Side-chain swaps in a nanobody against a Methanoregula tetratricopeptide repeat protein

The target was a tetratricopeptide repeat protein from Methanoregula, possibly a single domain of it. The site lay across its helices and the loop at the end of the chain, and mixed aromatic, small nonpolar and charged side chains.

Target sequence: MEWIYAKGIPIEAQYLYRKALDYSQRGRDDEALKYLRQSVIIAPGYAKAFFEMGNCCARLGRFDEAREKYERATHIDPRVPAHA

Starting nanobody (VHH): QVQLVESGGGSVQAGGSLRLSCAASGKTLSSFVIGWFRQAPGKEREGVAALTPRVGFAYYADSVKGRFTVSLDNAKNTVYLQMNSLKPEDTALYYCAASSGGLRLGLGPELYDYWGQGTQVTVSA

Co-folded model of the target and the binder:
Amino acid sequence: MEWIYAKGIPIEAQYLYRKALDYSQRGRDDEALKYLRQSVIIAPGYAKAFFEMGNCCARLGRFDEAREKYERATHIDPRVPAHA
Amino acid sequence: QVQLVESGGGSVQAGGSLRLSCAASGKTLSSFVIGWFRQAPGKEREGVAALTPRVGFAYYADSVKGRFTVSLDNAKNTVYLQMNSLKPEDTALYYCAASSGGLRLGLGPELYDYWGQGTQVTVSA
């Protein structure tokens, strides 16, 4: 199965990312993480999805995990927060 | 309610260093996301650095990475921006900002609730 891409990221991964943001905005960070994990499986180079995983983890008090996700996001794309 | 006051700005020649301070009153900064921003004349305000003390992570804009370091002194409730190897393009009014909501790290100014008045940094060639 071939993915349809926008801005170098599969559309399916972007949809999952946006769905996760909706859950996160409603304070449901565990559910947001579920969709973000699926998003980065499809798109392992999706830096802002890893960054949002960091945000979700931080809000859940999982600070070591948050740091790991932030580090991974910035390793992939050092400018990721500037595009948020 | 928190109030932020920046200080430490000034004039320096290219290659020099300055350390900016952002003293907070009202609430402790350790539970906030803290950002440094700058605005040059005729340009939009841009994020320079962000820090989440609880997570222990700092993020920097590409233009300053390796030259600027952000840190927090909990005892003084003060955030610092150490600026080394300064360039003329670093000339700007520098702002400290803080966000109490949501623990969302980022360089977007819309993420921040509290802002200082700014401190001027001028770097001559």

All structures and effects on binding described here came from computation, and none was measured. Residues are numbered sequentially along each chain, not by an antibody scheme. Every swap was made in the nanobody, and each mutant was compared with the working design, the best-ranked sequence up to that point.

(1) The first mutant combined G56L and Y59Q in CDR2. Gly56 had only brushed target Arg67, whereas Tyr59 had rested against target Thr74, Pro78 and Pro81 and hydrogen-bonded to the backbone of Pro78 and Val80. The pair ranked worse and was dropped. No reliable binding arrangement was predicted, and the cost could have come from losing the ring, adding bulk at the glycine, or both.

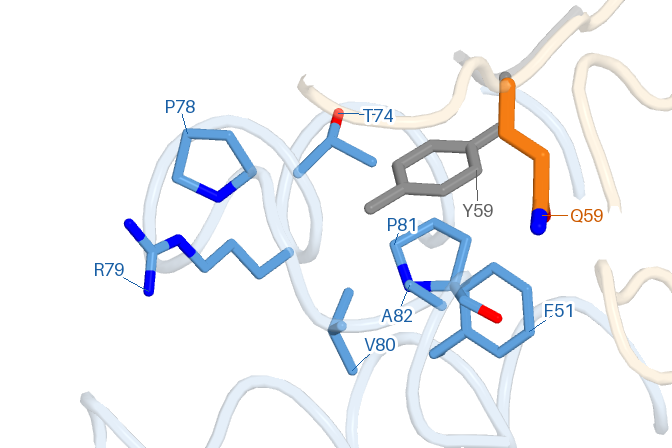
Nanobody swap Y59Q, with the old side chain in gray, the new one in orange and target residues, including Thr74, Pro78 and Pro81, in blue. Dashes in these pictures mark polar contacts in a single prediction; the text counts only contacts that most of the models share.

(2) Y59E alone replaced the same tyrosine, which had spanned target Thr74 and the proline-containing loop. The swap was computed to be strongly unfavorable, and the nanobody could not be placed with confidence. Glutamate probably suited this patch poorly because it has neither a flat face to lay against prolines nor a hydroxyl to donate a hydrogen bond.

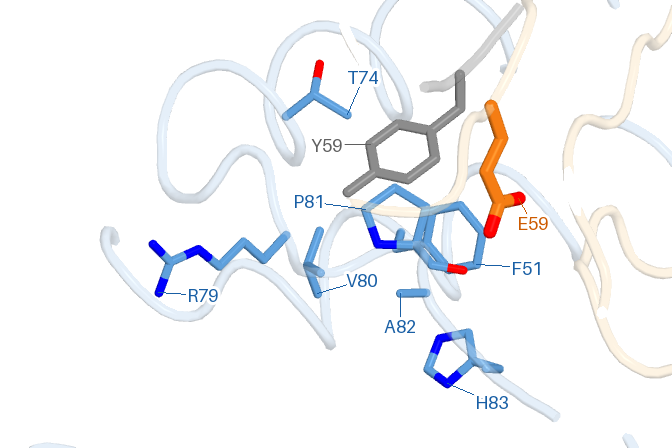
Y59E near target Thr74, Val80 and Pro81.

(3) In CDR3, L107F enlarged a leucine that had made only marginal contact with target Pro81. The ranking was essentially unchanged, and leucine was retained. The phenylalanine merely grazed target Ala82, while nanobody Tyr59 lost its packing against target Thr74. The larger ring apparently found little extra surface to cover.

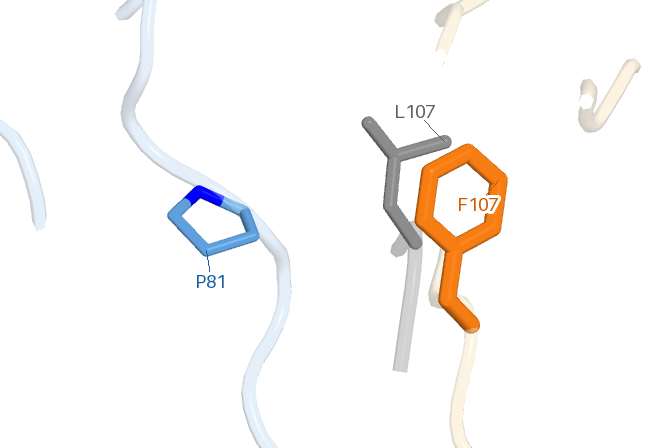
L107F beside target Pro81.

(4) V55F altered a CDR2 valine that had nestled against target Ala66, Arg67 and Tyr70 and made a backbone hydrogen bond to Arg67. This mutant ranked far worse and yielded no dependable model of the complex. The space against the helix probably accommodated a short, branched side chain but not a phenyl ring.

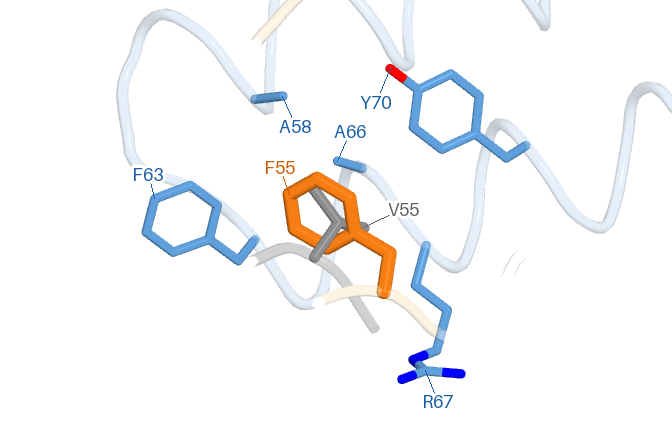
V55F among target Ala66, Arg67 and Tyr70.

(5) L103N put a polar amide in place of a CDR3 leucine that had lain against target Ala58 and Arg59. The swap was computed to be about neutral and was not kept. Asn103 made only glancing contacts with target Asn55, Arg59 and Tyr70, which suggested that the leucine's packing had contributed little.

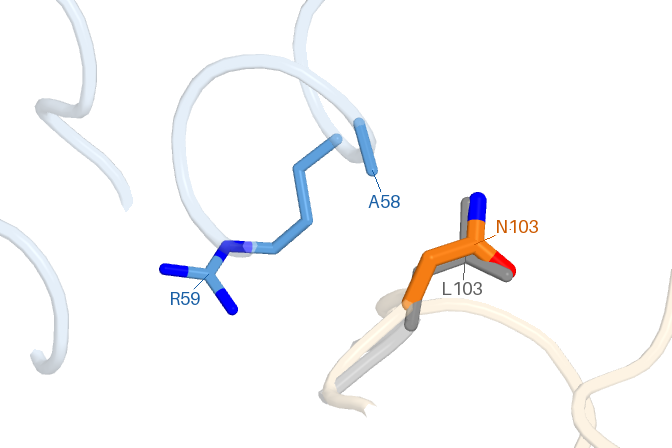
L103N next to target Ala58 and Arg59.

(6) F57R exchanged the CDR2 phenylalanine that had covered target Tyr70 and Glu71. It ranked far worse, with the binding arrangement left uncertain. Although arginine could in principle pair with the glutamate, ring packing against this helix seemed to matter more than a complementary charge.

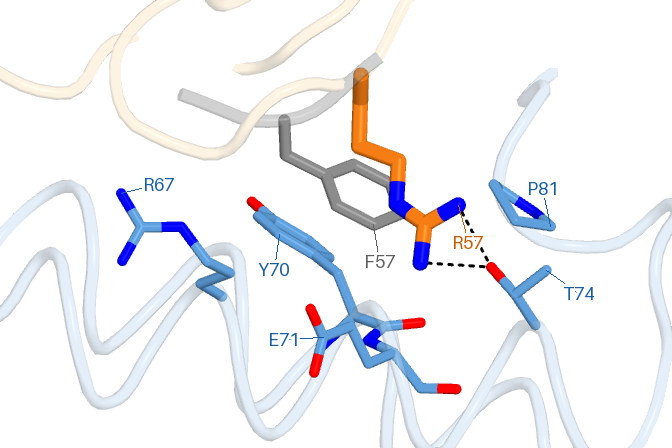
F57R with target Arg67, Tyr70 and Glu71.

(7) L103F and L105F were introduced together in CDR3. Leu103 had contacted target Ala58 and Arg59, and Leu105 had sat against target Phe51 and Tyr70 with a backbone hydrogen bond to Asn55. The combination was computed to be favorable and became the working design. Phe103 made a backbone hydrogen bond to target Arg59, while Phe105 kept both aromatic partners without the Asn55 bond. A larger ring against those aromatics was a plausible source of the gain, but neither swap was tested alone.

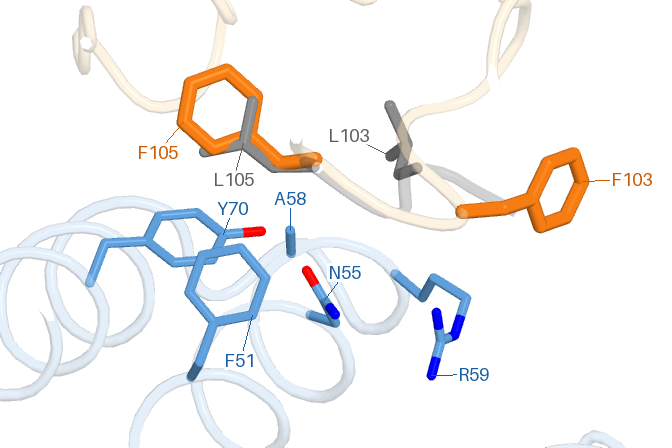
L103F and L105F with target Phe51, Asn55, Ala58, Arg59 and Tyr70.

(8) G56S was paired with Y59E. In the working design, Gly56 had scarcely reached target Arg67, and Tyr59 had contacted target Thr74 and Pro81 while hydrogen-bonding to the Pro78 backbone. The mutant ranked far worse and had no trustworthy placement. Given the earlier result for Y59E alone, the tyrosine's loss probably sufficed to explain this, and the serine's effect remained unknown.

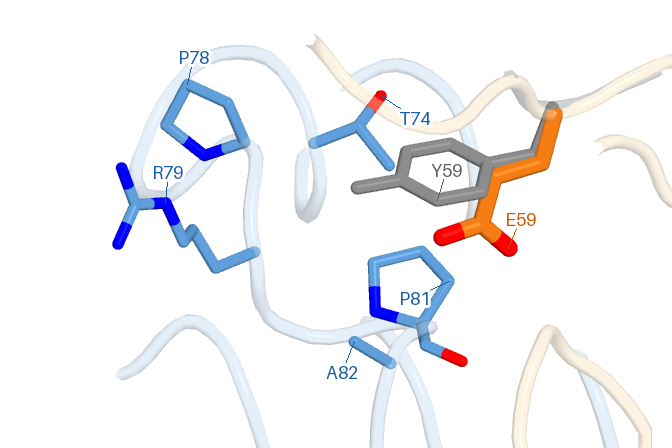
Y59E laid onto the earlier design's pose, near target Thr74, Pro78 and Pro81.

(9) F105N removed the CDR3 ring that had leaned on target Phe51 and Tyr70. The change was computed to be unfavorable. Asn105 still touched Phe51 and regained the backbone hydrogen bond to target Asn55, but no longer packed against Tyr70. The bond apparently did not compensate for the smaller nonpolar contact.

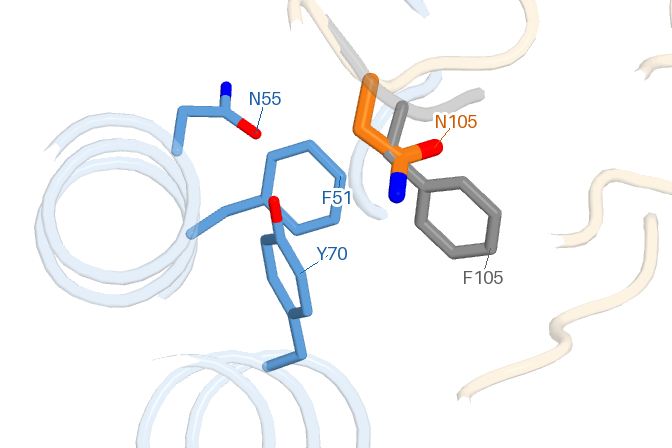
F105N beside target Phe51, Asn55 and Tyr70.

(10) Y59R placed a positive charge where the tyrosine had met target Thr74, Pro81 and the backbone of Pro78. The result ranked far worse, and no convincing complex emerged. Arginine can donate hydrogen bonds, but its long, flexible chain probably could not reproduce the fit of a rigid aromatic ring.

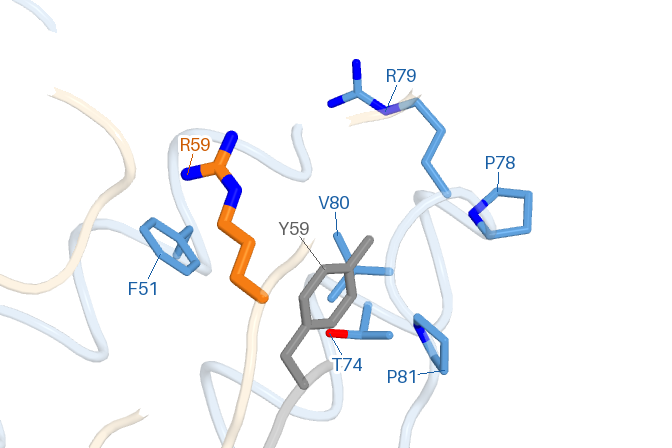
Y59R near target Thr74, Pro78, Arg79 and Pro81.

(11) F105V substituted a small hydrophobic residue for the phenylalanine facing target Phe51 and Tyr70. It ranked worse, so Phe105 stayed. Val105 touched both aromatics and made the backbone hydrogen bond to target Asn55, while nanobody Tyr59 and Leu107 gained packing against target Arg79 and Ala82, respectively. These contacts did not explain the decline, although together with F105N it suggested a preference for a large ring.

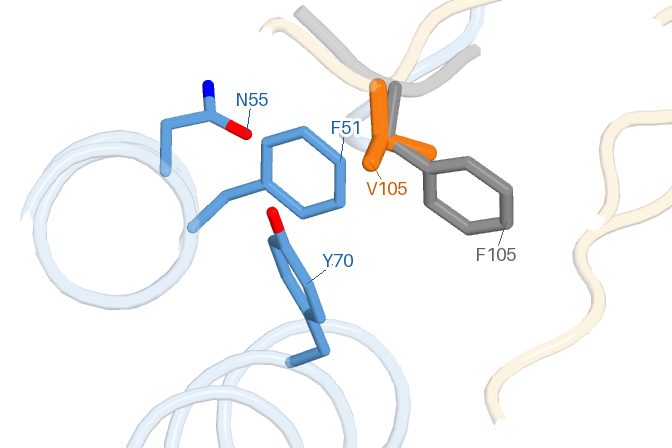
F105V with target Phe51, Asn55 and Tyr70.

(12) R54Y changed the CDR2 arginine that had lain against target Phe63. This swap was computed to be unfavorable, and its contacts could not be assigned reliably. Arginine may have offered the target ring a cation–π interaction, or a flexible fit, that tyrosine could not match.

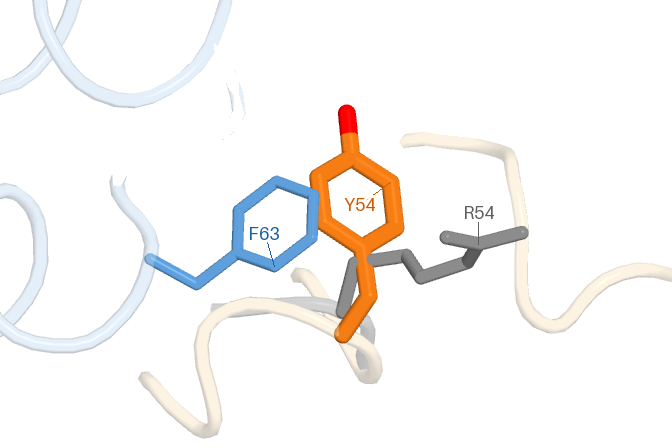
R54Y next to target Phe63.

(13) Y59K replaced the tyrosine that had rested on target Thr74 and Pro81 and bonded to the Pro78 backbone. The lysine mutant ranked far worse and lacked a well-defined position on the target. Because both positive and negative replacements had fared badly, the missing phenol ring was a likelier cause than the sign of the charge.

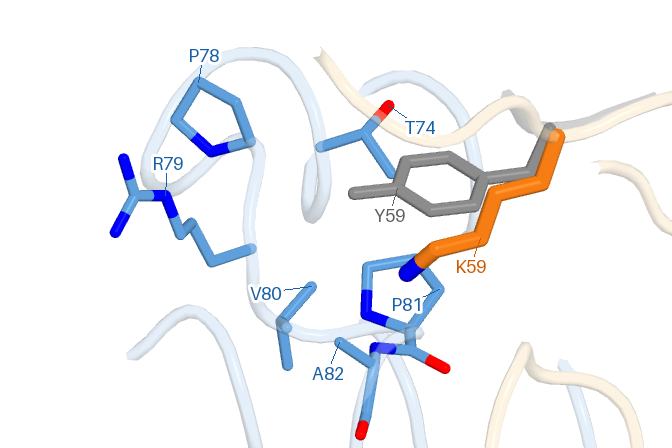
Y59K laid onto the earlier design's pose, with target Thr74, Pro78 and Pro81.

(14) E110H swapped a CDR3 glutamate that had pressed against target Ala84. The mutant ranked far better and became the working design. His110 itself hardly touched Ala84, but nanobody Gly108 gained a backbone-to-backbone hydrogen bond with that residue, and nanobody Leu107 gained packing against target Ala82. Removing a negative charge near the target's terminal carboxylate may have let the two loops settle together. That explanation would apply only if the natural chain also ends at Ala84.

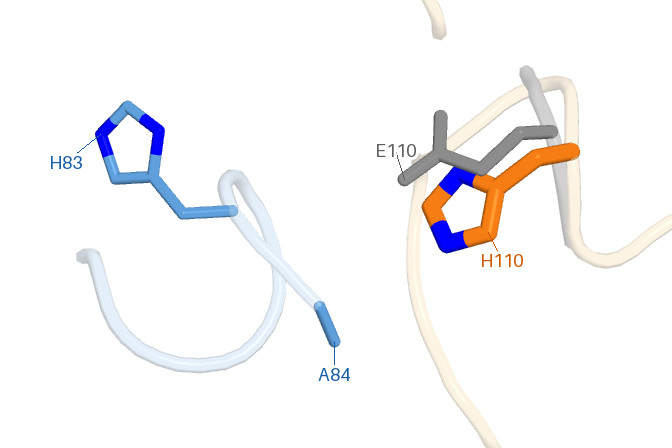
E110H beside target His83 and Ala84.

(15) R54E in CDR2 was combined with R104Y in CDR3. Arg54 had contacted target Phe63, and Arg104 had lightly touched target Glu52, Asn55 and Arg59. Together the swaps were computed to be strongly unfavorable. Glu54 still met Phe63, and Tyr104 kept the same faint contacts while also skimming target Ser24 and Gln25, so the contacts offered little explanation. Losing positive charge near Phe63 or Glu52 may have mattered, but the two effects could not be separated.

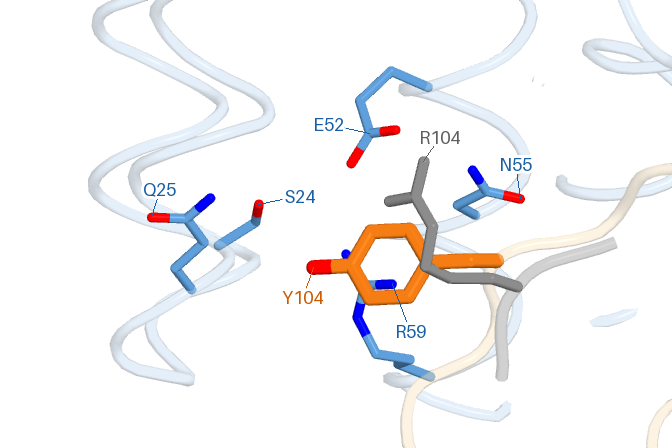
R104Y among target Ser24, Gln25, Glu52, Asn55 and Arg59.

(16) R54F and L107I were made together. Arg54 had rested on target Phe63, while Leu107 had contacted target Ala82 and shared a backbone-to-backbone hydrogen bond with Pro81. This mutant ranked worse. Both new side chains kept their packing partners, but the Pro81 bond disappeared, as did the bond between nanobody Gly108 and target Ala84. Nanobody Tyr59 also lost packing against target Pro78 and Ala82. Isoleucine, which branches close to the backbone, may have disturbed the loop pairing, although R54F could also have contributed.

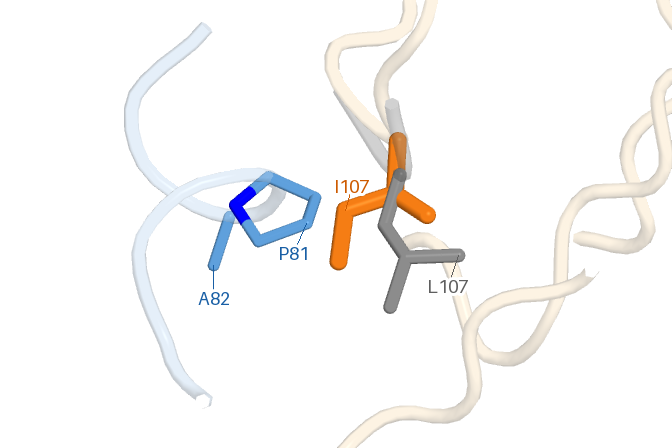
L107I with target Pro81 and Ala82.

(17) F57K was combined with L107I. Phe57 had lain across target Tyr70 and Glu71, and Leu107 had engaged target Ala82 and the backbone of Pro81. The pair was computed to be strongly unfavorable, and no credible bound arrangement was found. The result echoed F57R, consistent with a need for the ring at position 57, though the isoleucine's share was unresolved.

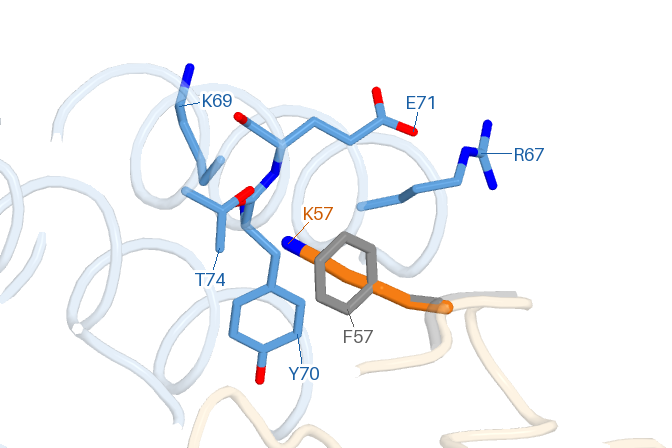
F57K laid onto the earlier design's pose, near target Tyr70, Glu71 and Thr74.

(18) G102R added a long, charged side chain at a CDR3 glycine that had just brushed target Arg59. It ranked better and was carried forward. Arg102 hydrogen-bonded to target Ser24 and lay along Arg59, while nanobody Leu111 lost its packing against target Ala84. The new bond and packing apparently outweighed both that loss and the closeness of two positive charges.

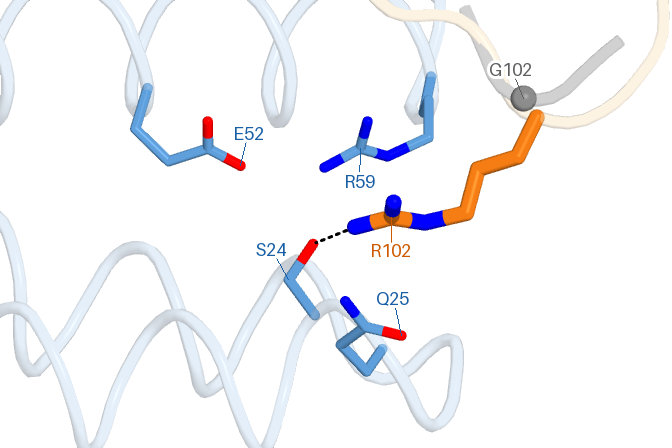
G102R with target Ser24, Gln25, Glu52 and Arg59.

The best design overall carried G102R, L103F, L105F and E110H, all in CDR3. It ranked far better than the starting nanobody, and its interface was predicted with confidence.

Final sequence: QVQLVESGGGSVQAGGSLRLSCAASGKTLSSFVIGWFRQAPGKEREGVAALTPRVGFAYYADSVKGRFTVSLDNAKNTVYLQMNSLKPEDTALYYCAASSGRFRFGLGPHLYDYWGQGTQVTVSA

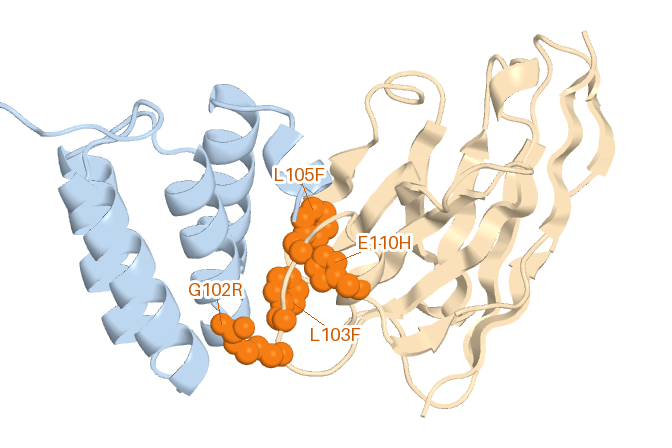
The whole final complex, with the target in pale blue, the nanobody in pale orange and the side chains that differ from the start as orange spheres.

In CDR2, the predictions favored the original side chains: arginine at 54 against target Phe63, a compact valine at 55 against Ala66, Arg67 and Tyr70, phenylalanine at 57 over Tyr70 and Glu71, and tyrosine at 59 to cover Pro81 and bond to the Pro78 backbone.

In CDR3, they favored a large aromatic at 105 against target Phe51 and Tyr70, arginine at 102 reaching target Ser24, and histidine over glutamate at 110. Nanobody Leu107 and Gly108 supplied backbone hydrogen bonds to the target's terminal loop, and position 103 appeared more tolerant. The predictions argued most strongly against charged replacements for the rings at 57 and 59 and against a bulky ring at 55. They also disfavored smaller side chains at 105 and every mutant that gave up nanobody Arg54.